# Recognizing a helical face of RelE with a nanobody

A helical protein surface confronts a binder with mixed chemistry. On the addiction module toxin RelE from a Chromatiales bacterium, the site in question interspersed nonpolar side chains with arginines, amides and serines, and a short stretch of strand ran alongside. A partner had to cover the greasy parts without stranding polar groups away from water.

The target sequence, possibly one domain of the protein: MKLSFTSRASDDVQSIARFYARLHRSLGVDFINELYRTVSHLPANPELAPRVFRAYRRLTLRRFPYYVIYRIDREANLIRIAAVFHQHRRPDDWRGRVEEPTATYKITRIAA

The starting binder, a nanobody (VHH): EVQLVESGGGLVQAGDSLRLSCTASGRTDDILPTAWFRQAPGKEREFVSVIFPEFGVTDYADSVRGRFSISADSAKNTVYLQMNSLKPEDTAVYYCAVGGKSSGYFSKSEKDMQHWGQGTQVTVSS

Predicted complex (target, then binder):
């Protein structure tokens, strides 16, 4: 099973990494590494996190105060990452995003 | 299987510039983060620079920061390392590498890299 980020989820990651890089030059890559470490378990264990809204599930990053919102698309054999949100944000902020018609996805290979 | 080919190495004088290229083939639609490492004679392989093209994020070893610049051309599946203001201390074999297959994270340690190029020699004379 492969990983896929929506365009908006990729934008989330880019914005967060840029924010941390402005605080300290190495923190942007540290955030990307923690994200990769966290989501790399999903291809082998797609149901790692419980559902929190419809088909969507929520993972927590250990070293950064962010959640990863994802769903399993078994027909496409994909793990679809829909959002990366700060843990103090309300769930409604990402729920509105996933209720939008047809999200645009990029095929991003993060190691299985 | 990913195959990586470096090019652009050579013999130059201190203060000169070189641009190295790393072209990926094989699993080209699945390019992971790409890094440059170097190994000077009698030394361990060390991290130089990394790029995450999907997110526009880069990083550098302190010894090269401000002198080296990493970039990507996704249409050509190629990553470049622009090396300016070269010093004799930059003399090494330069390797490109792609992030670990099993964990999906980038480490500045060579042991977490899954695929390596053959290396290209850069020699900077004083």
């Amino acid at each position: 099973m492969k990983l896929s980020f929506t365009s908006r989820a990729s934008d989330d990651v880019q914005s967060i990494a840029r924010f941390y890089a402005r605080l300290h030059r190495s923190l942007g890559v540290d955030f990307i590494n923690e994200l990769y470490r966290t989501v790399s378990h999903l291809p082998a264990n797609p149901e790692l996190a419980p559902r929190v809204f419809r088909a969507y599930r929520r993972l927590t990053l250990r070293r950064f105060p962010y959640y990863v919102i994802y769903r399993i698309d078994r027909e496409a054999n994909l793990i679809r990452i829909a959002a990366v949100f700060h843990q103090h944000r309300r769930p409604d902020d990402w729920r509105g995003r996933v209720e939008e018609p047809t999200a645009t996805y990029k095929i991003t290979r993060i190691a299985a | 299987e990913v195959q990586l080919v470096e090019s652009g190495g050579g013999l130059v004088q201190a203060g000169d510039s070189l641009r190295l290229s790393c072209t990926a083939s094989g699993r080209t639609d699945d390019i992971l983060p790409t890094a440059w490492f170097r190994q000077a004679p009698g030394k361990e392989r060390e991290f130089v620079s990394v790029i995450f093209p999907e997110f526009g994020v880069t990083d550098y070893a302190d010894s090269v920061r401000g002198r080296f610049s990493i970039s990507a051309d996704s249409a050509k599946n190629t990553v470049y390392l622009q090396m300016n203001s070269l010093k004799p201390e930059d003399t090494a074999v330069y390797y490109c590498a792609v992030g670990g297959k099993s964990s999906g994270y980038f480490s500045k340690s060579e042991k977490d890299m899954q695929h390596w190029g053959q290396g290209t020699q850069v020699t900077v004379s004083s």

Residues are numbered sequentially along each chain, not by an antibody scheme. All structures were predicted, and every verdict on binding was calculated from their interfaces rather than measured.

At the outset, the binder's CDR2 residues F52, F55, V57 and D59 lay against a target surface that included V13, V29, I32 and Y36. Its CDR3 met target N33, and its framework D62 formed a salt bridge with target R25. Each step mutated the parent, meaning the best design up to that point.

## Across the three CDR loops

Step 1 made the mutation D30Q in CDR1, where the aspartate had no steady contact with the target. By the model's reckoning, the variant was as good a binder as the parent. The glutamine found no lasting partner either, so the charge removed had probably mattered little. The parent was retained.

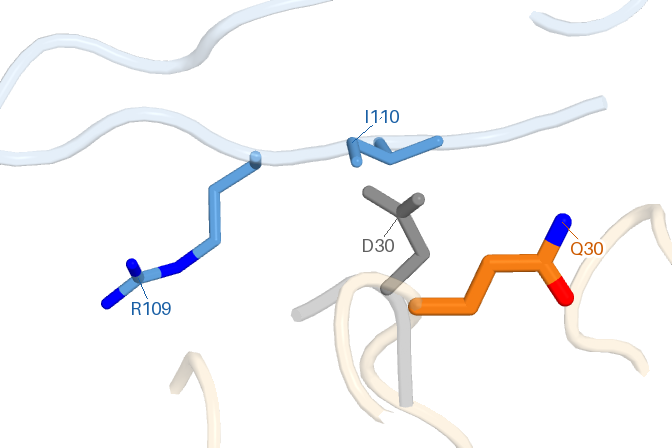
D30Q near target R109 and I110, with the old side chain in gray, the new one in orange and target residues in blue. Throughout, dashed lines are the polar contacts of just the one model drawn; the text goes by what most predictions agree on, which may be fewer bonds.

Step 2 introduced G56Q in CDR2, at a glycine that only grazed target Q14. Predicted affinity moved upward, and the variant became the parent. The glutamine made light contact with target Q14 and R18. An amide suits such polar neighbors, and replacing glycine may have stiffened the loop, but contacts this slight did not clearly explain the gain.

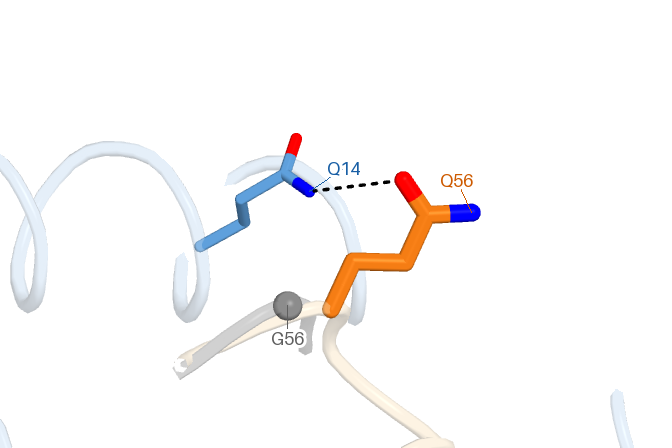
G56Q beside target Q14.

Step 3 made S102Y in CDR3, where the serine had brushed the target's terminal A112. The predicted effect was stronger binding, and the mutation was carried forward. In a shifted pose, the tyrosine hydrogen-bonded to the backbone of target L3 and packed against L3, Y36 and S40, while binder Y105 gained contact with target R37. A long aromatic side chain with a polar tip seemed well suited to bridging strand and helix.

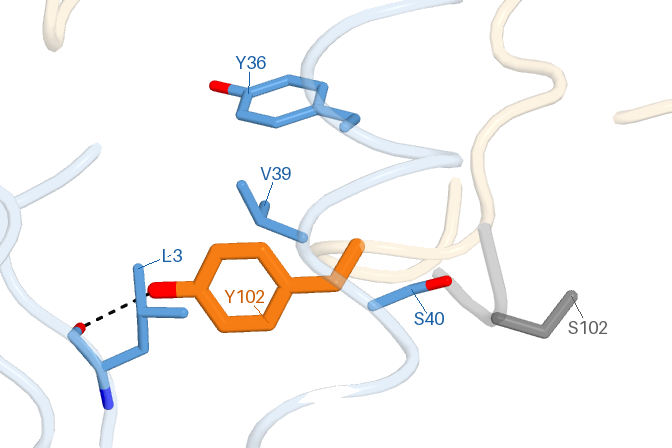
S102Y with target L3, Y36, V39 and S40, the old binder laid onto the new pose.

Step 4 tested E54Q in CDR2. The glutamate rested against target F5, T108 and I110 and hydrogen-bonded to Y36. With the mutation, binding was expected to stay about the same, so the parent stood. The pose shifted, and the glutamine bonded to target S10 instead. Binder Y102 lost contact with target Y36, as did binder Y105 with target R37. The negative charge appeared dispensable.

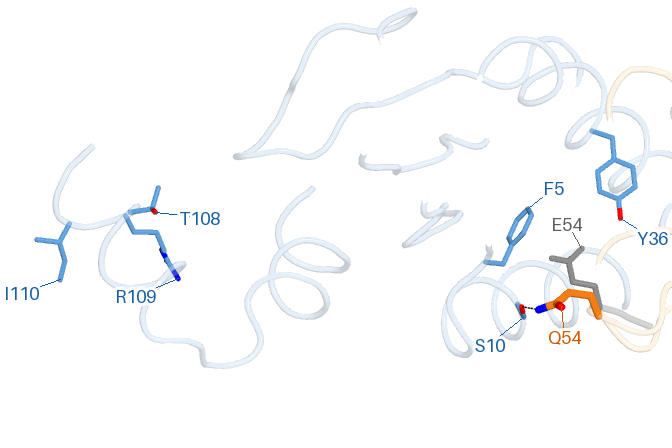
E54Q among target F5, S10, Y36, T108, R109 and I110.

Step 5 made D29S in CDR1, at an aspartate that skimmed target K2 and R109. The variant was predicted to bind as avidly as the parent and was not adopted. The serine had no steady contact, and binder Y102 slipped off target Y36. Opposite charges meeting loosely in water often contribute little, which may have been the case here.

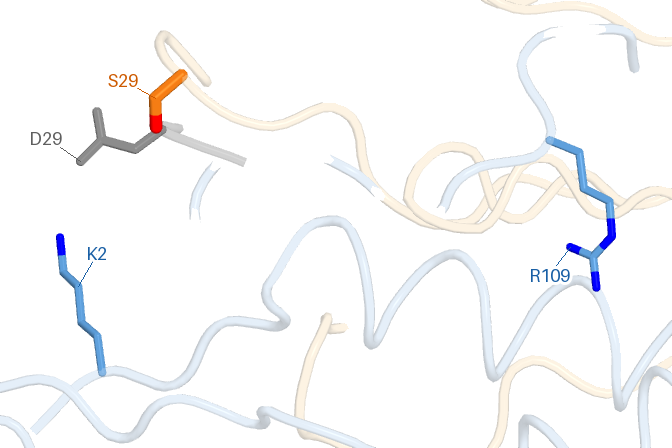
D29S near target K2 and R109.

## CDR2 against the helices

Step 6 introduced V57L, replacing a valine that sat against target A17 and I32. By the model's reckoning, the variant was a far weaker binder than the parent, and it was discarded. The leucine kept those neighbors and reached target Q14, but the pose shifted and binder Y102 lost its hold on target L3 and Y36. Moving the branch point outward may have given a shape that fitted only at the expense of contacts elsewhere.

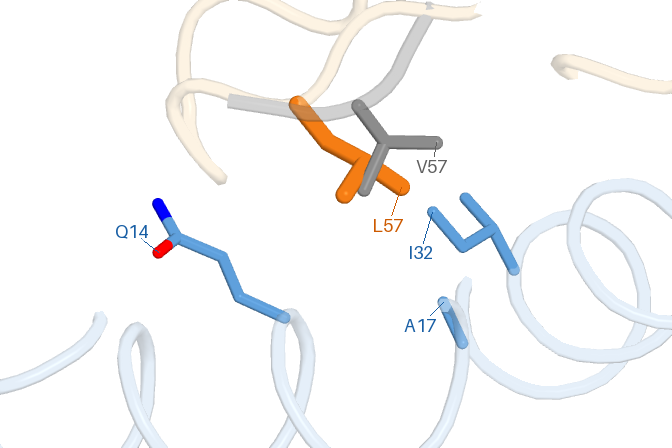
V57L against target Q14, A17 and I32.

Step 7 made F52L, at a ring that covered target V29, I32 and Y36. Modelled affinity fell steeply, and the parent was kept. Of those partners, the leucine held only I32. In the altered pose, binder Y105 reached target Y36 and binder F106 reached target V29, evidently without compensating. Leucine was nonpolar but probably too small to span the patch.

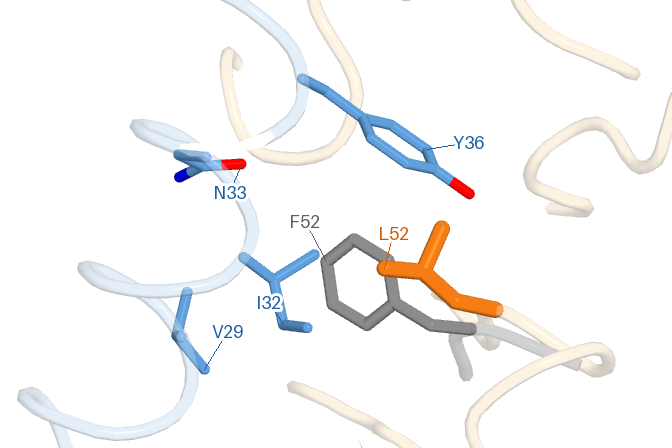
F52L facing target V29, I32, N33 and Y36.

## The CDR1 and CDR3 flank

Step 8 tested D30N, at an aspartate that in this parent lightly touched target T108, R109 and I110. Binding was predicted to be neither stronger nor weaker, and the parent remained. The asparagine made no steady contact, and a change of pose parted binder Y102 from target Y36. As in step 1, position 30 seemed peripheral.

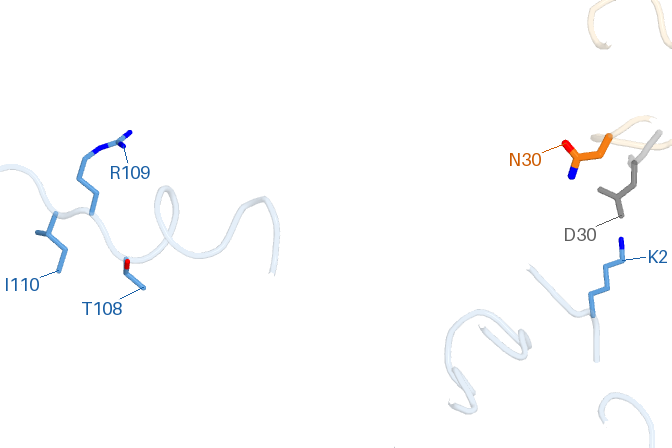
D30N near target K2, T108, R109 and I110.

Step 9 made Y102Q, replacing the tyrosine that bonded to the target's L3 backbone and lay against L3, Y36 and S40. Binding was predicted to weaken, so the tyrosine stayed. The glutamine had no stable contact, the pose moved, and binder Y105 left target R37. The ability to form hydrogen bonds was apparently insufficient without the ring's reach and surface.

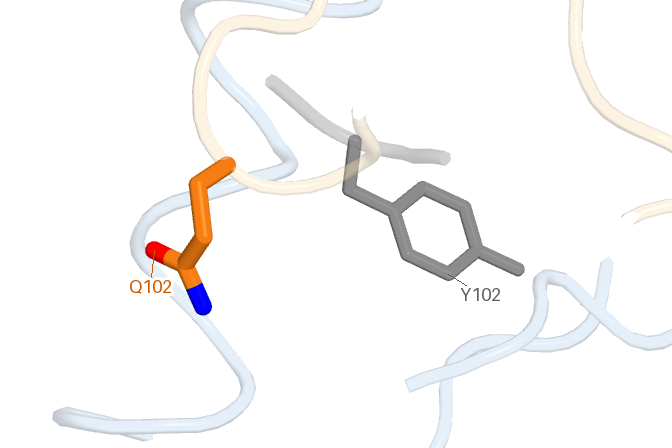
Y102Q, with the old binder laid onto the new pose and no target residue close enough to be drawn.

Step 10 introduced Y102M at the same tyrosine, with its contacts to target L3, Y36 and S40. The variant was expected to bind less avidly than the parent and was set aside. Methionine packed against L3 alone, without the backbone hydrogen bond, and in the shifted pose binder Q56 lost a hydrogen bond it had been making to target Q14. Tyrosine's advantage over serine, glutamine and methionine plausibly lay in combining a rigid ring with a hydroxyl.

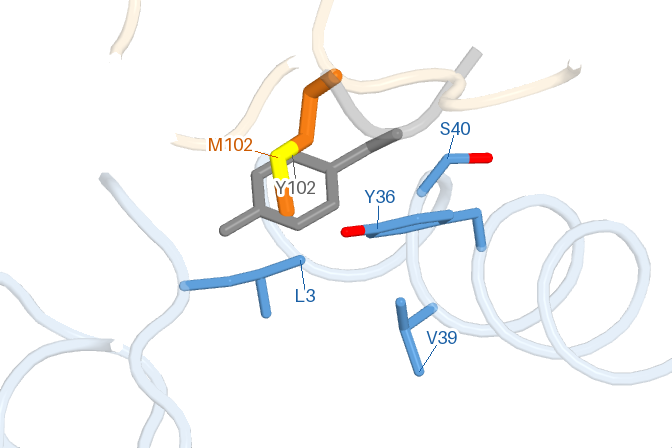
Y102M with target L3, Y36, V39 and S40.

## Around target V29 and N33

Step 11 made D59S in CDR2, where the aspartate leaned on target V29. The model rated the variant as good a binder as the parent, which was retained. The serine only brushed target R25 and V29, while a shift brought binder D62 against target R25 and binder Y102 against target I110. A carboxylate offers little to a valine, so its loss was perhaps easily absorbed.

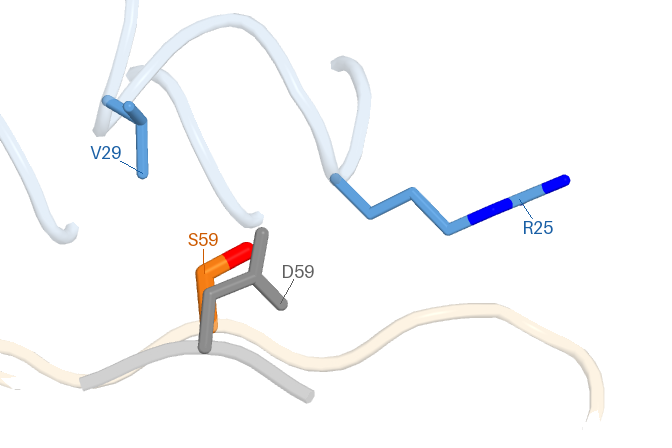
D59S beside target R25 and V29.

Step 12 tested F52N, again at the ring over target V29, I32 and Y36. Computed affinity dropped sharply, and the mutation was rejected. The asparagine scarcely reached I32. As the pose changed, binder F106 moved onto target V29 and I32, but binder Y102 came away from target L3 and Y36. A small polar group presumably left this nonpolar patch poorly covered.

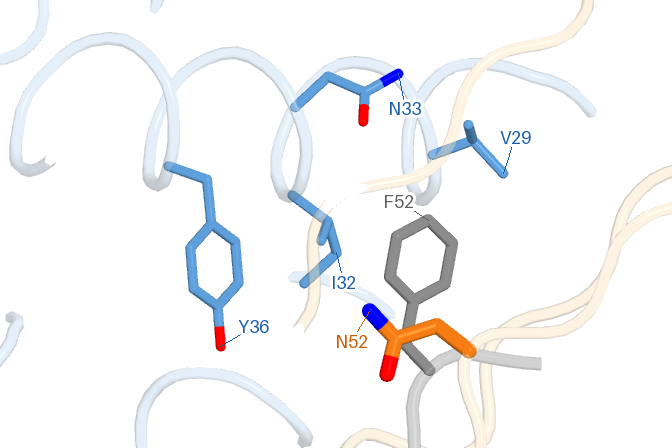
F52N facing target V29, I32, N33 and Y36.

Step 13 made F106E in CDR3, at a residue whose backbone hydrogen-bonded to target N33. The expected effect was no real change in binding, and the parent stood. The glutamate made only glancing contact with N33, the pose shifted, and binder E54 lost its bond to target Y36. Since the original contact ran through the backbone, this ring had probably contributed little.

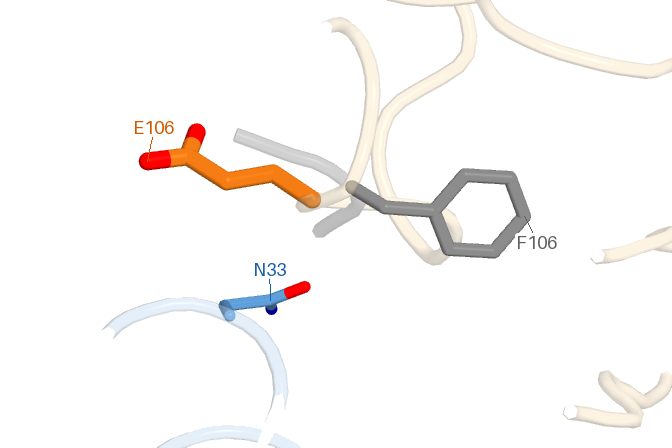
F106E beside target N33.

## CDR2 and its helix and strand neighbors

Step 14 introduced V57F, at the valine resting on target A17 and I32. With this mutation, binding was predicted to improve, and the variant became the parent. In a shifted pose, the ring spread over target A17, R18, A21, G28, V29 and I32. Binder Q56 gained a backbone hydrogen bond with target R18, although binder Y105 left target R37. Alanine and glycine leave shallow hollows on helices, and a flat ring could plausibly settle there where the branched leucine had fitted badly.

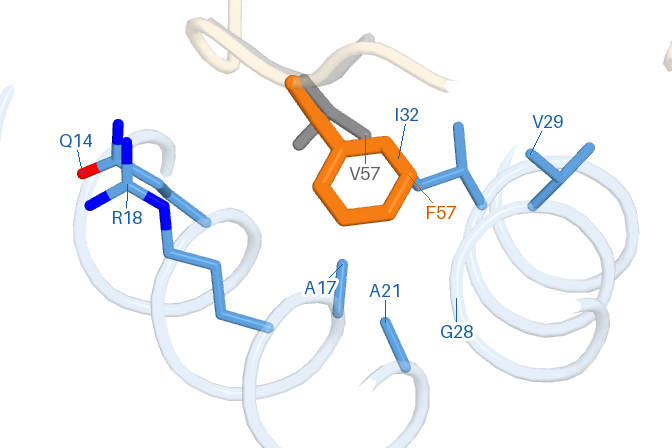
V57F among target Q14, A17, R18, A21, G28, V29 and I32.

Step 15 made E54K, reversing the charge of a residue that touched target F5 and hydrogen-bonded to Y36. The variant was expected to bind as avidly as the parent and was not kept. The lysine still lay against F5 and bonded to its backbone. Binder I31 gained contact with target F5 and a backbone hydrogen bond with target Y36, while binder P33 left Y36. Acid, amide and amine had each found a polar partner, suggesting that charge was unimportant here.

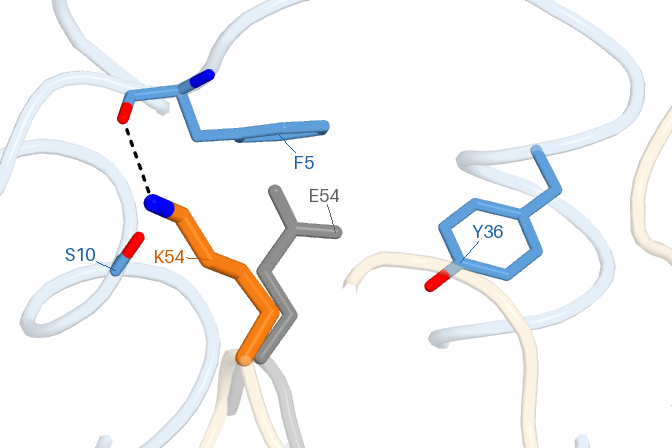
E54K with target F5, S10 and Y36.

Step 16 repeated F52L in the new parent, where the ring still covered target V29, I32 and Y36. By the model's reckoning, the variant was a far weaker binder, so F52 stayed. Leucine again held only I32. The pose shifted, separating binder P33 from target Y36 and binder F57 from target R18, and breaking the backbone bond between binder Q56 and target Q14. The ring at 57 evidently could not stand in for the one at 52.

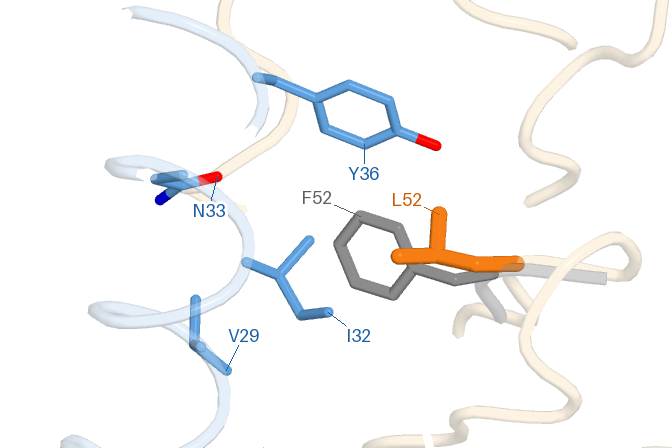
F52L in the F57 parent, facing target V29, I32, N33 and Y36.

Step 17 tested F57Y, adding a hydroxyl to the ring that spanned target A17, R18, A21, G28, V29 and I32. Predicted affinity did not move appreciably, and the parent was retained. The tyrosine kept A17, R18, G28 and I32 but gave up A21 and V29, and binder Q56 lost its backbone bond with target R18. The shared ring seemed to be what counted.

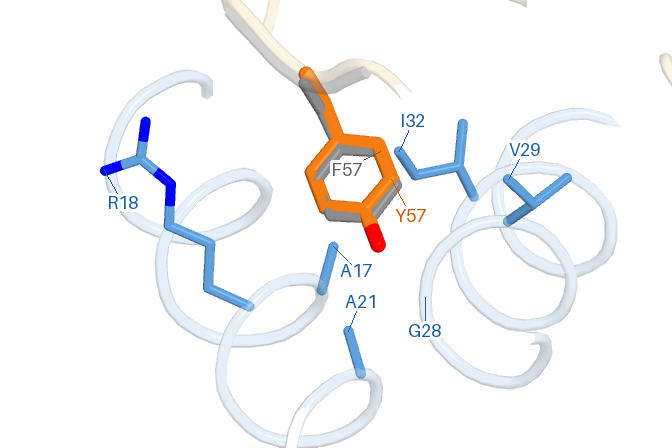
F57Y among target A17, R18, A21, G28, V29 and I32.

## The interface as a whole

The best design came from step 14 and carried G56Q, S102Y and V57F. It was predicted to bind far better than the starting nanobody, although its modelled interface earned only moderate confidence.

Its sequence: EVQLVESGGGLVQAGDSLRLSCTASGRTDDILPTAWFRQAPGKEREFVSVIFPEFQFTDYADSVRGRFSISADSAKNTVYLQMNSLKPEDTAVYYCAVGGKYSGYFSKSEKDMQHWGQGTQVTVSS

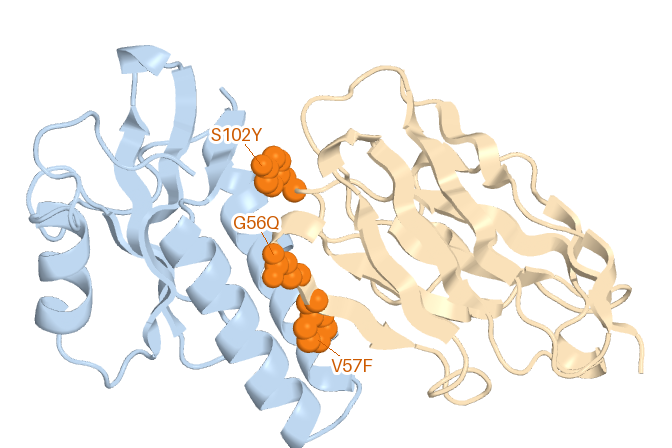
The final complex, with the target in pale blue, the binder in pale orange and the side chains that differ from the start as orange spheres.

The predictions favored aromatic side chains at the heart of this site. Binder position 52 called for phenylalanine over target V29, I32 and Y36. Position 57 suited phenylalanine or tyrosine across the shallow surface around target A17 and G28, and position 102 suited a tyrosine that could bond to the target's L3 backbone. Glutamine was preferred to glycine at position 56, beside target Q14 and R18. Binder F55 also packed broadly and binder D62 paired with target R25, but neither was varied.

Binder positions 29, 30, 54, 59 and 106 tolerated the polar replacements tried, with no predicted gain. What the predictions advised against was leucine or asparagine at 52, leucine at 57, and a small or flexible side chain at 102. In these models, nonpolar character alone was not enough, and the target favored flat rings shaped to its surface.